# Side-chain changes in a minibinder against UPF0125 protein WM2015_1838

The target was UPF0125 protein WM2015_1838 from Gammaproteobacteria.

Target sequence: MVADSSYIAVEVVAGSAEAQQLVSLKLPAGATVAEAVALARLDERLPELGLDPECVGIFGKRCRPEQMLSDGDRVELYRPLRADPKVVRRELAELAKAQKAAEKKGPASDQGS

Starting binder sequence: SRVRELLREFAEAVVELARSRGFEPERPPRVGEYPFLILFRASDGRRALFQLLMEPSPRAERYLREYIRWARELAQ

The predicted pose of the binder on its target:
């Protein structure tokens, strides 16, 4: 591994309590947050969330899209929802409904469990 | 600051709520001033996610106290 190919492994995450996407990417060193966001295409995968590629952070800290990534970074693409009491109450209620996948059922319900 | 303390407390309350539903945070939450995002995982691989994106506000302390209370009520 003394090879000088300079790749980094990063993740891009977005979602809500009900729907989340995490995309793993291998990018050249020097790649930016904006490039990772564009490649992850979370706006296409989660169109209902209204994701804003300018509203980004790394590990809970807002950053500029032009910021250079480091190996192991997790880019967070935030829903542009201003927190107010109504929004936060709804988001908490949605998290409270999040349950393990054991409650997932088949469309025919023929499993009887 | 007072708001930062309340942000930590809120993040802890959100983690407690998620734990009551069988989820653990994948990383300890990192609380910046006004965003945090916590990705959770259950033992069966299912994920959940919580996000707070809050602008600085004179009312932030009051709102966070309500948010903490609501999260704790739901965790019960």
């Amino acid at each position: 591994m003394v090879a000088d190919s300079s790749y980094i492994a990063v993740e891009v995450v977005a979602g809500s309590a009900e729907a989340q996407q995490l995309v793993s990417l291998k990018l050249p060193a020097g790649a930016t947050v904006a490039e990772a966001v564009a490649l992850a295409r979370l706006d296409e995968r989660l169109p209902e969330l209204g994701l804003d590629p300018e509203c980004v952070g790394i590990f809970g800290k807002r950053c500029r899209p032009e910021q250079m990534l480091s190996d192991g970074d997790r880019v967070e693409l935030y829903r542009p929802l201003r927190a107010d009491p109504k929004v936060v109450r709804r988001e908490l209620a949605e998290l409270a409904k999040a349950q393990k996948a054991a409650e997932k059922k088949g469309p025919a319900s023929d499993q009887g469990s | 600051s007072r708001v930062r303390e309340l942000l930590r407390e809120f993040a802890e309350a959100v983690v407690e709520l998620a734990r009551s539903r069988g989820f653990e945070p994948e990383r300890p939450p990192r609380v910046g001033e006004y965003p945090f995002l916590i990705l959770f995982r259950a033992s069966d691989g299912r994920r959940a996610l919580f996000q707070l994106l809050m602008e600085p506000s004179p009312r932030a302390e009051r709102y966070l106290r309500e948010y903490i209370r609501w999260a704790r009520e739901l965790a019960q």

All structures and effects on binding described here were computed, and none has been tested by experiment.

## The second helix and second strand

The first trial introduced W70D in the binder's second helix, where tryptophan lay against target P85, R89 and L92. Were W70D adopted, the target was predicted to be held about as tightly, so the starting design remained the incumbent, the best design so far. Aspartate kept only R89 as a partner, through a salt bridge, which may have offset the lost nonpolar surface and the hydrogen bonds lost elsewhere.

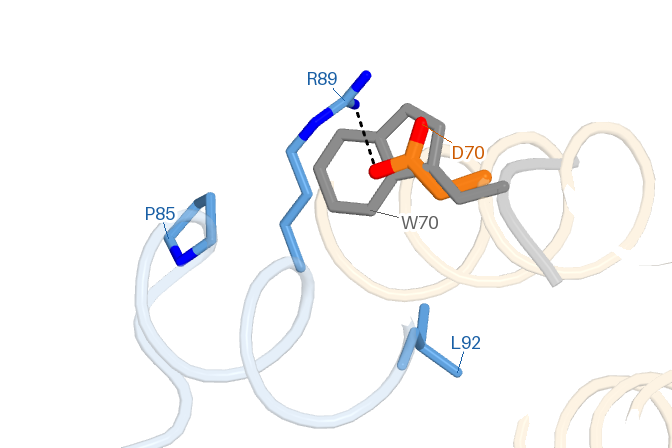
W70D is shown beside target P85, R89 and L92, with the old side chain gray, the new one orange and target residues blue. The close-ups each come from a single predicted structure, whose polar contacts are dashed; only those that persist from model to model count as bonds in the text.

The next trial combined L53V, in the second strand, with Y63R, in the second helix. Binder L53 had formed a backbone hydrogen bond with target A83, and Y63 had rested on target P85. The variant's modeled grip was far looser than before. Both interactions survived, but hydrogen bonds to target Q20 and Q99 disappeared, as did binder F50's contact with target L95. Neither change could be blamed individually.

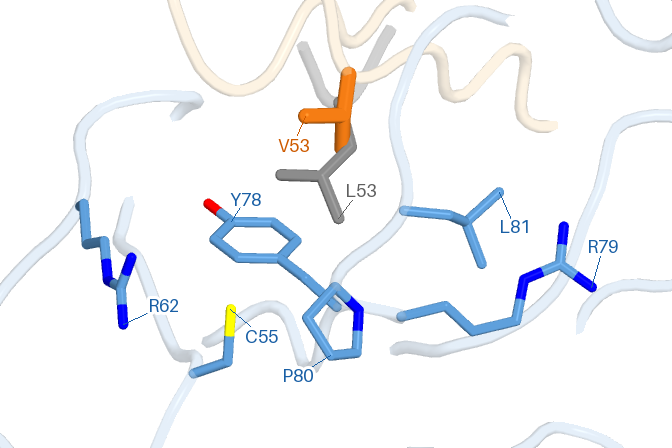
L53V is shown with target C55, R62 and Y78 through L81.

F50L and L53F then altered the second strand together. Binder F50 had touched target E91, L92 and L95, while L53 supplied the backbone bond to target A83. According to the prediction, the pair probably left the binder binding less tightly. The smaller leucine no longer reached target L95, and F53 met target L81 but lacked the A83 bond. Either loss could have contributed.

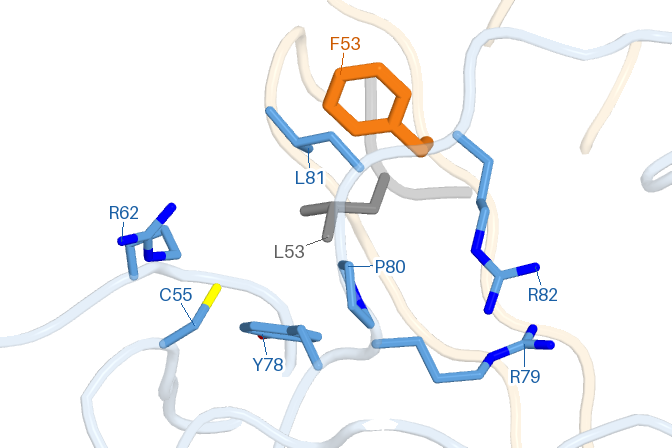
L53F is shown with target C55, R62 and Y78 through R82.

## The first helix, first strand and loops

L17E, in the first helix, was paired with A42V, in the first strand. Binder L17 had leaned against target L95 and A96, whereas A42 had no consistent partner. For this variant, the predicted strength of binding shrank sharply, and the binder could not be placed reliably on the target. A charge in a nonpolar contact was a plausible cause, although the bulkier valine might also have disturbed the fold.

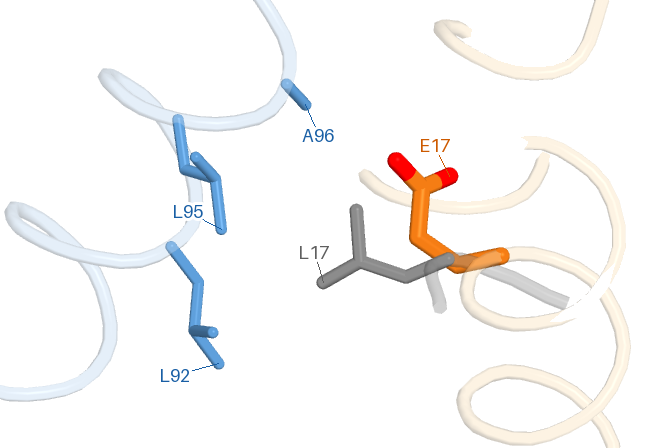
L17E is shown with target L92, L95 and A96.

Two loop changes followed, R27P and D44S. Binder R27 had touched target F59 while lying near the like-charged target R74, and D44 had touched target A101. With both adopted, the target was expected to be held more tightly, and the variant became the incumbent. Proline retained the F59 contact, while serine had no steady partner. Binder E26 exchanged its salt bridge to target R74 for a backbone hydrogen bond, and binder F36 gained a backbone bond to target G60. Relief of charge repulsion may have helped, but neither change was tested alone.

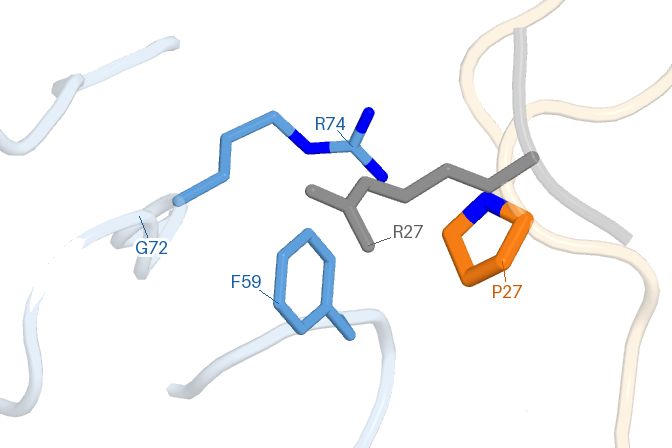
R27P is shown with target F59, G72 and R74.

## Around position 46 and the first strand

R46W, in the second strand, was tried with Y63M. In the incumbent, binder R46 touched target A102 and Y63 touched target P85. The variant's computed grip was much looser. The binder shifted, with W46 contacting target L22 and forming a backbone hydrogen bond to Q20, while M63 met target A83 and P85. These gains apparently failed to offset contacts lost at target G60, R62 and L95.

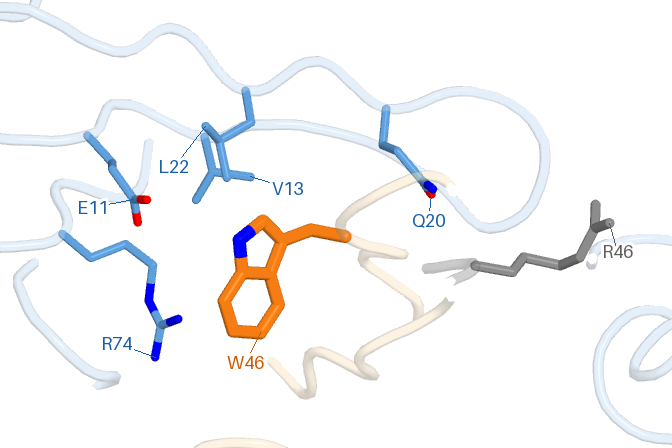
R46W is shown with target E11, V13, Q20, L22 and R74, with the old binder superimposed on the new pose.

R46L next changed the same arginine, the partner of target A102, on its own. Modeling indicated that it probably left the binder binding far less tightly. Leucine found no lasting partner, and binder F36 lost its contacts with target G60, R62 and Y78, although P35 picked up the latter two. Both variants were consistent with this site favoring a long, polar side chain, but the distant rearrangement had no evident explanation.

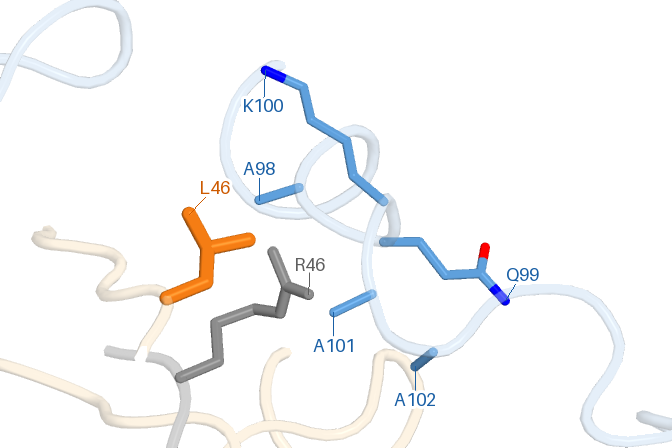
R46L is shown with target A98 through A102.

F40L replaced a first-strand phenylalanine that had rested against target L95. The predicted strength of binding fell steeply, and no dependable arrangement of the complex emerged. Since leucine is also nonpolar, the ring's size or shape probably mattered, whether for meeting L95 or for supporting the binder's fold.

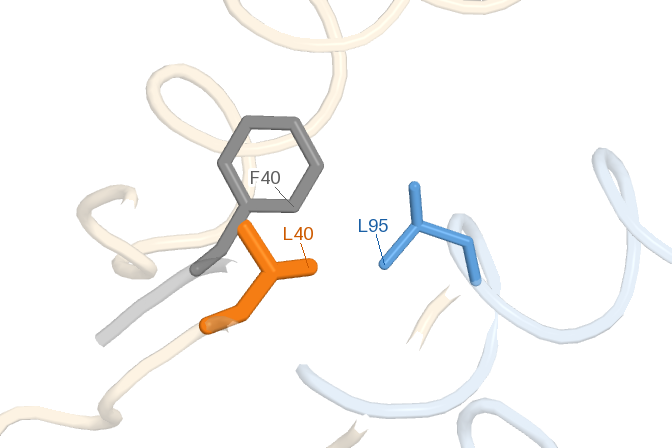
F40L is shown with target L95.

P35V altered a first-strand proline that only grazed target G60 in the incumbent. With this change, the target was predicted to be held more tightly, and P35V was carried forward. Valine contacted target G60, R62 and Y78. The backbone bond to G60 passed from binder F36 to G32, binder R30 replaced P27 against target F59, and binder L37 reached target V13. Valine's branched side chain and preference for strands may have seated this segment better.

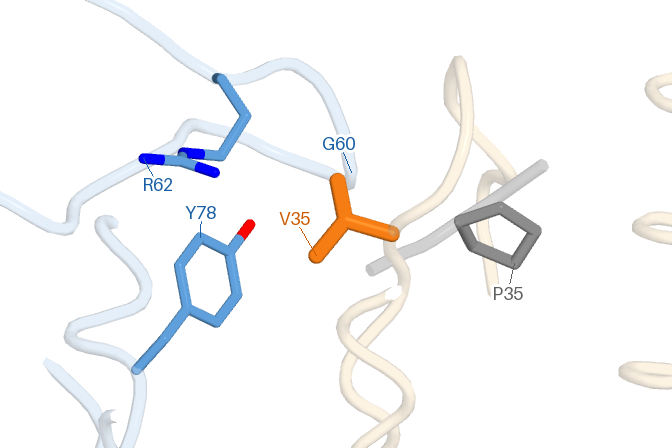
P35V is shown with target G60, R62 and Y78.

## The strands near target Y78 and A83

L53F was then tested alone. By this stage, binder L53 touched target R62 and Y78 as well as bonding to the backbone of A83. The variant's predicted grip was far looser than the incumbent's. Phenylalanine kept these interactions and added target C55, while binder L37 lost target V13. The contacts explained little of so large a decline, though a poorer fit than leucine's would agree with both earlier variants at this position.

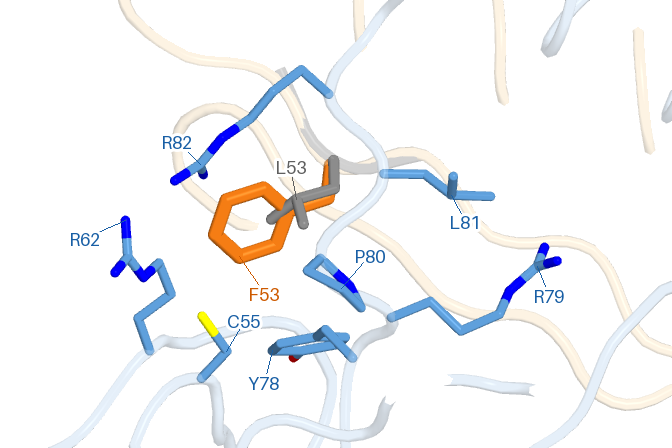
L53F is shown with target C55, R62 and Y78 through R82.

M54V changed the loop just beyond the second strand, where methionine brushed target A83. In the model, it probably left the binder binding less tightly. Valine had no steady contact. Binder Q51 gained a hydrogen bond to target G15, but interactions with target G60, Q20 and L95 were lost. Branching close to the backbone may have constrained the loop unfavorably.

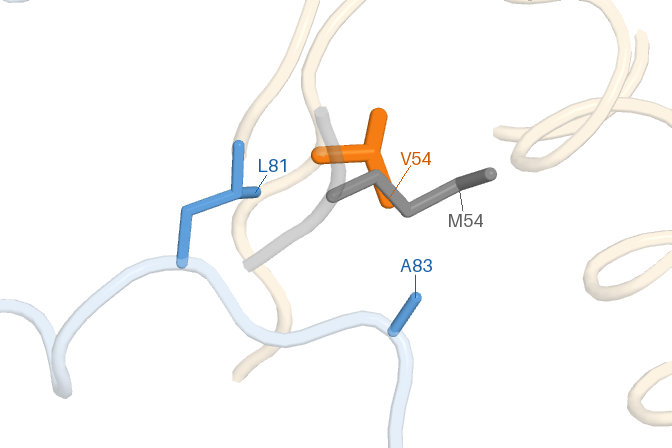
M54V is shown with target L81 and A83.

F36Q replaced a first-strand ring that made only marginal contact with target G60. The computed strength of binding shrank. Glutamine engaged nothing consistently, and binder G32 and V35 both lost G60, although L53 gained target P80 and L81. The ring may therefore have served mainly to position its neighbors.

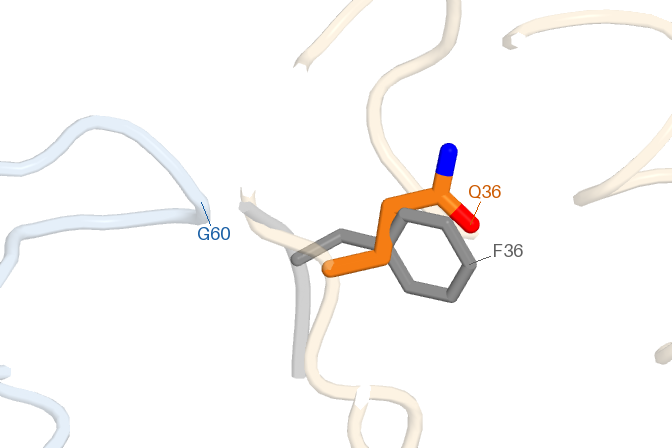
F36Q is shown with target G60.

## Contacts with the target's helical stretch

L37S, in the first strand, was combined with W70E. Binder L37 had spanned target V13, E76 and Y78, and W70 had covered target P85, R89 and L92. Were both adopted, the target was expected to be held much more weakly. Serine retained only E76, and glutamate only R89, with which it formed a salt bridge. Because aspartate had been tolerated at position 70, lost nonpolar contact at 37 seemed the likelier cause, although this was not isolated.

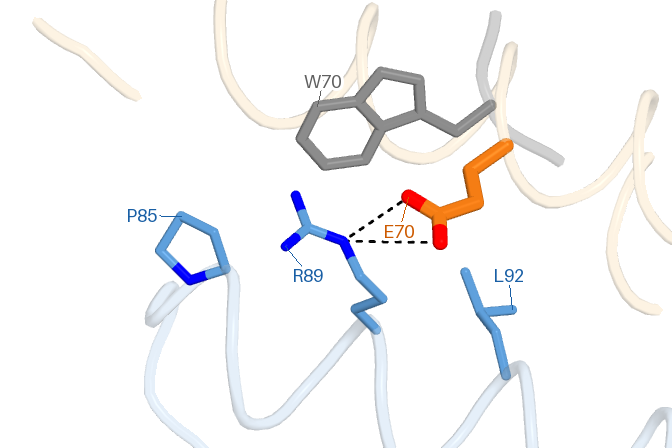
W70E is shown with target P85, R89 and L92.

R21Y changed a first-helix arginine that touched target A96 and hydrogen-bonded to its backbone. The variant's modeled grip was tighter, making it the incumbent. Tyrosine lay along target A96, Q99 and K100, while binder F23, S44 and A48 gained target A102, P107 and Q99, respectively. The flat ring probably suited this helical surface well enough to outweigh the lost hydrogen bond and the contacts surrendered by binder L17 and A18.

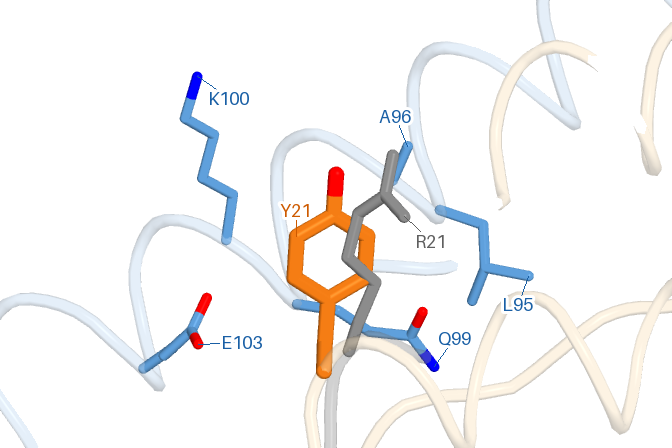
R21Y is shown with target L95, A96, Q99, K100 and E103.

Y21H exchanged that tyrosine, with its contacts to target A96, Q99 and K100, for a smaller ring. The prediction was that this probably left the binder binding about as tightly, so tyrosine stayed. Histidine gave up A96 but kept Q99 and K100 and hydrogen-bonded to target E103, suggesting that either ring could serve.

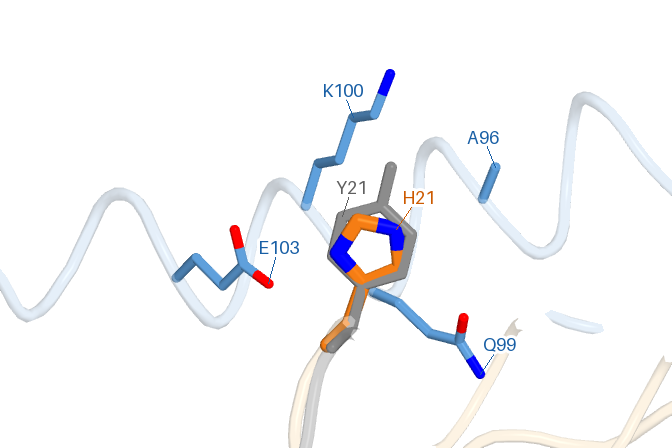
Y21H is shown with target A96, Q99, K100 and E103.

W70D was revisited in the current incumbent, where tryptophan still touched target P85, R89 and L92. The predicted strength of binding persisted, and the incumbent was unchanged. Aspartate again formed a salt bridge with R89, which seemingly compensated for the missing ring.

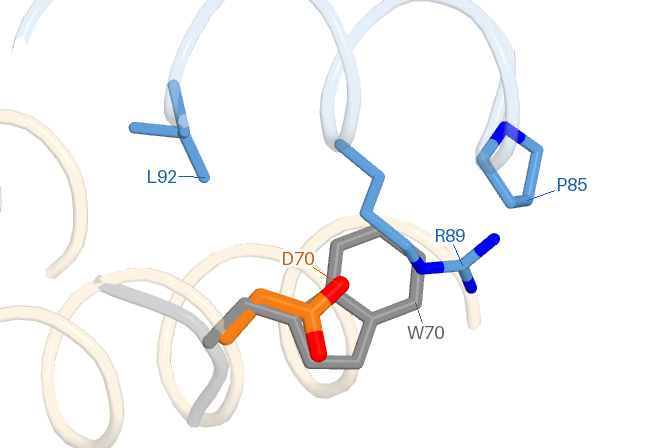
W70D is shown with target P85, R89 and L92.

## What the predictions favored

The best design carried R21Y, R27P, P35V and D44S. Its interface was modeled with confidence, and it was predicted to bind far more tightly than the starting design.

Final binder sequence: SRVRELLREFAEAVVELARSYGFEPEPPPRVGEYVFLILFRASSGRRALFQLLMEPSPRAERYLREYIRWARELAQ

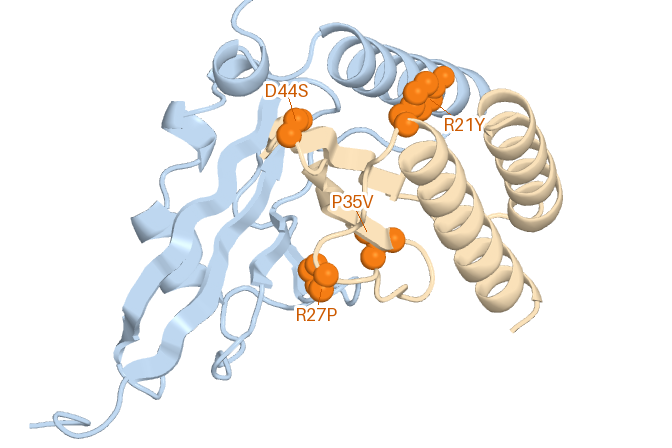
The final complex is shown with the target pale blue, the binder pale orange and side chains that differ from the start as orange spheres.

Along the target's helical stretch, the predictions favored tyrosine or histidine at binder position 21, facing target Q99 and K100. Binder F10, F50, Y63, Y67 and L74 covered the surface from target P85 to L95, although none was tested alone. Position 70 accepted either tryptophan or an aspartate paired with target R89.

Around target G60, R62 and Y78, the predictions favored moderately sized nonpolar side chains, namely valine at binder position 35, leucine at 53 and probably leucine at 37. Backbone hydrogen bonds to target G60, R74 and A83 accompanied them. Proline at 27 and serine at 44 were favored as a pair, possibly because the former removed a positive charge near target R74.

The predictions argued against phenylalanine at binder position 53 and, less certainly, a charge at 17. They also favored retaining binder F36, F40, R46 and M54, whose replacement weakened modeled binding even though their direct contacts with the target were modest.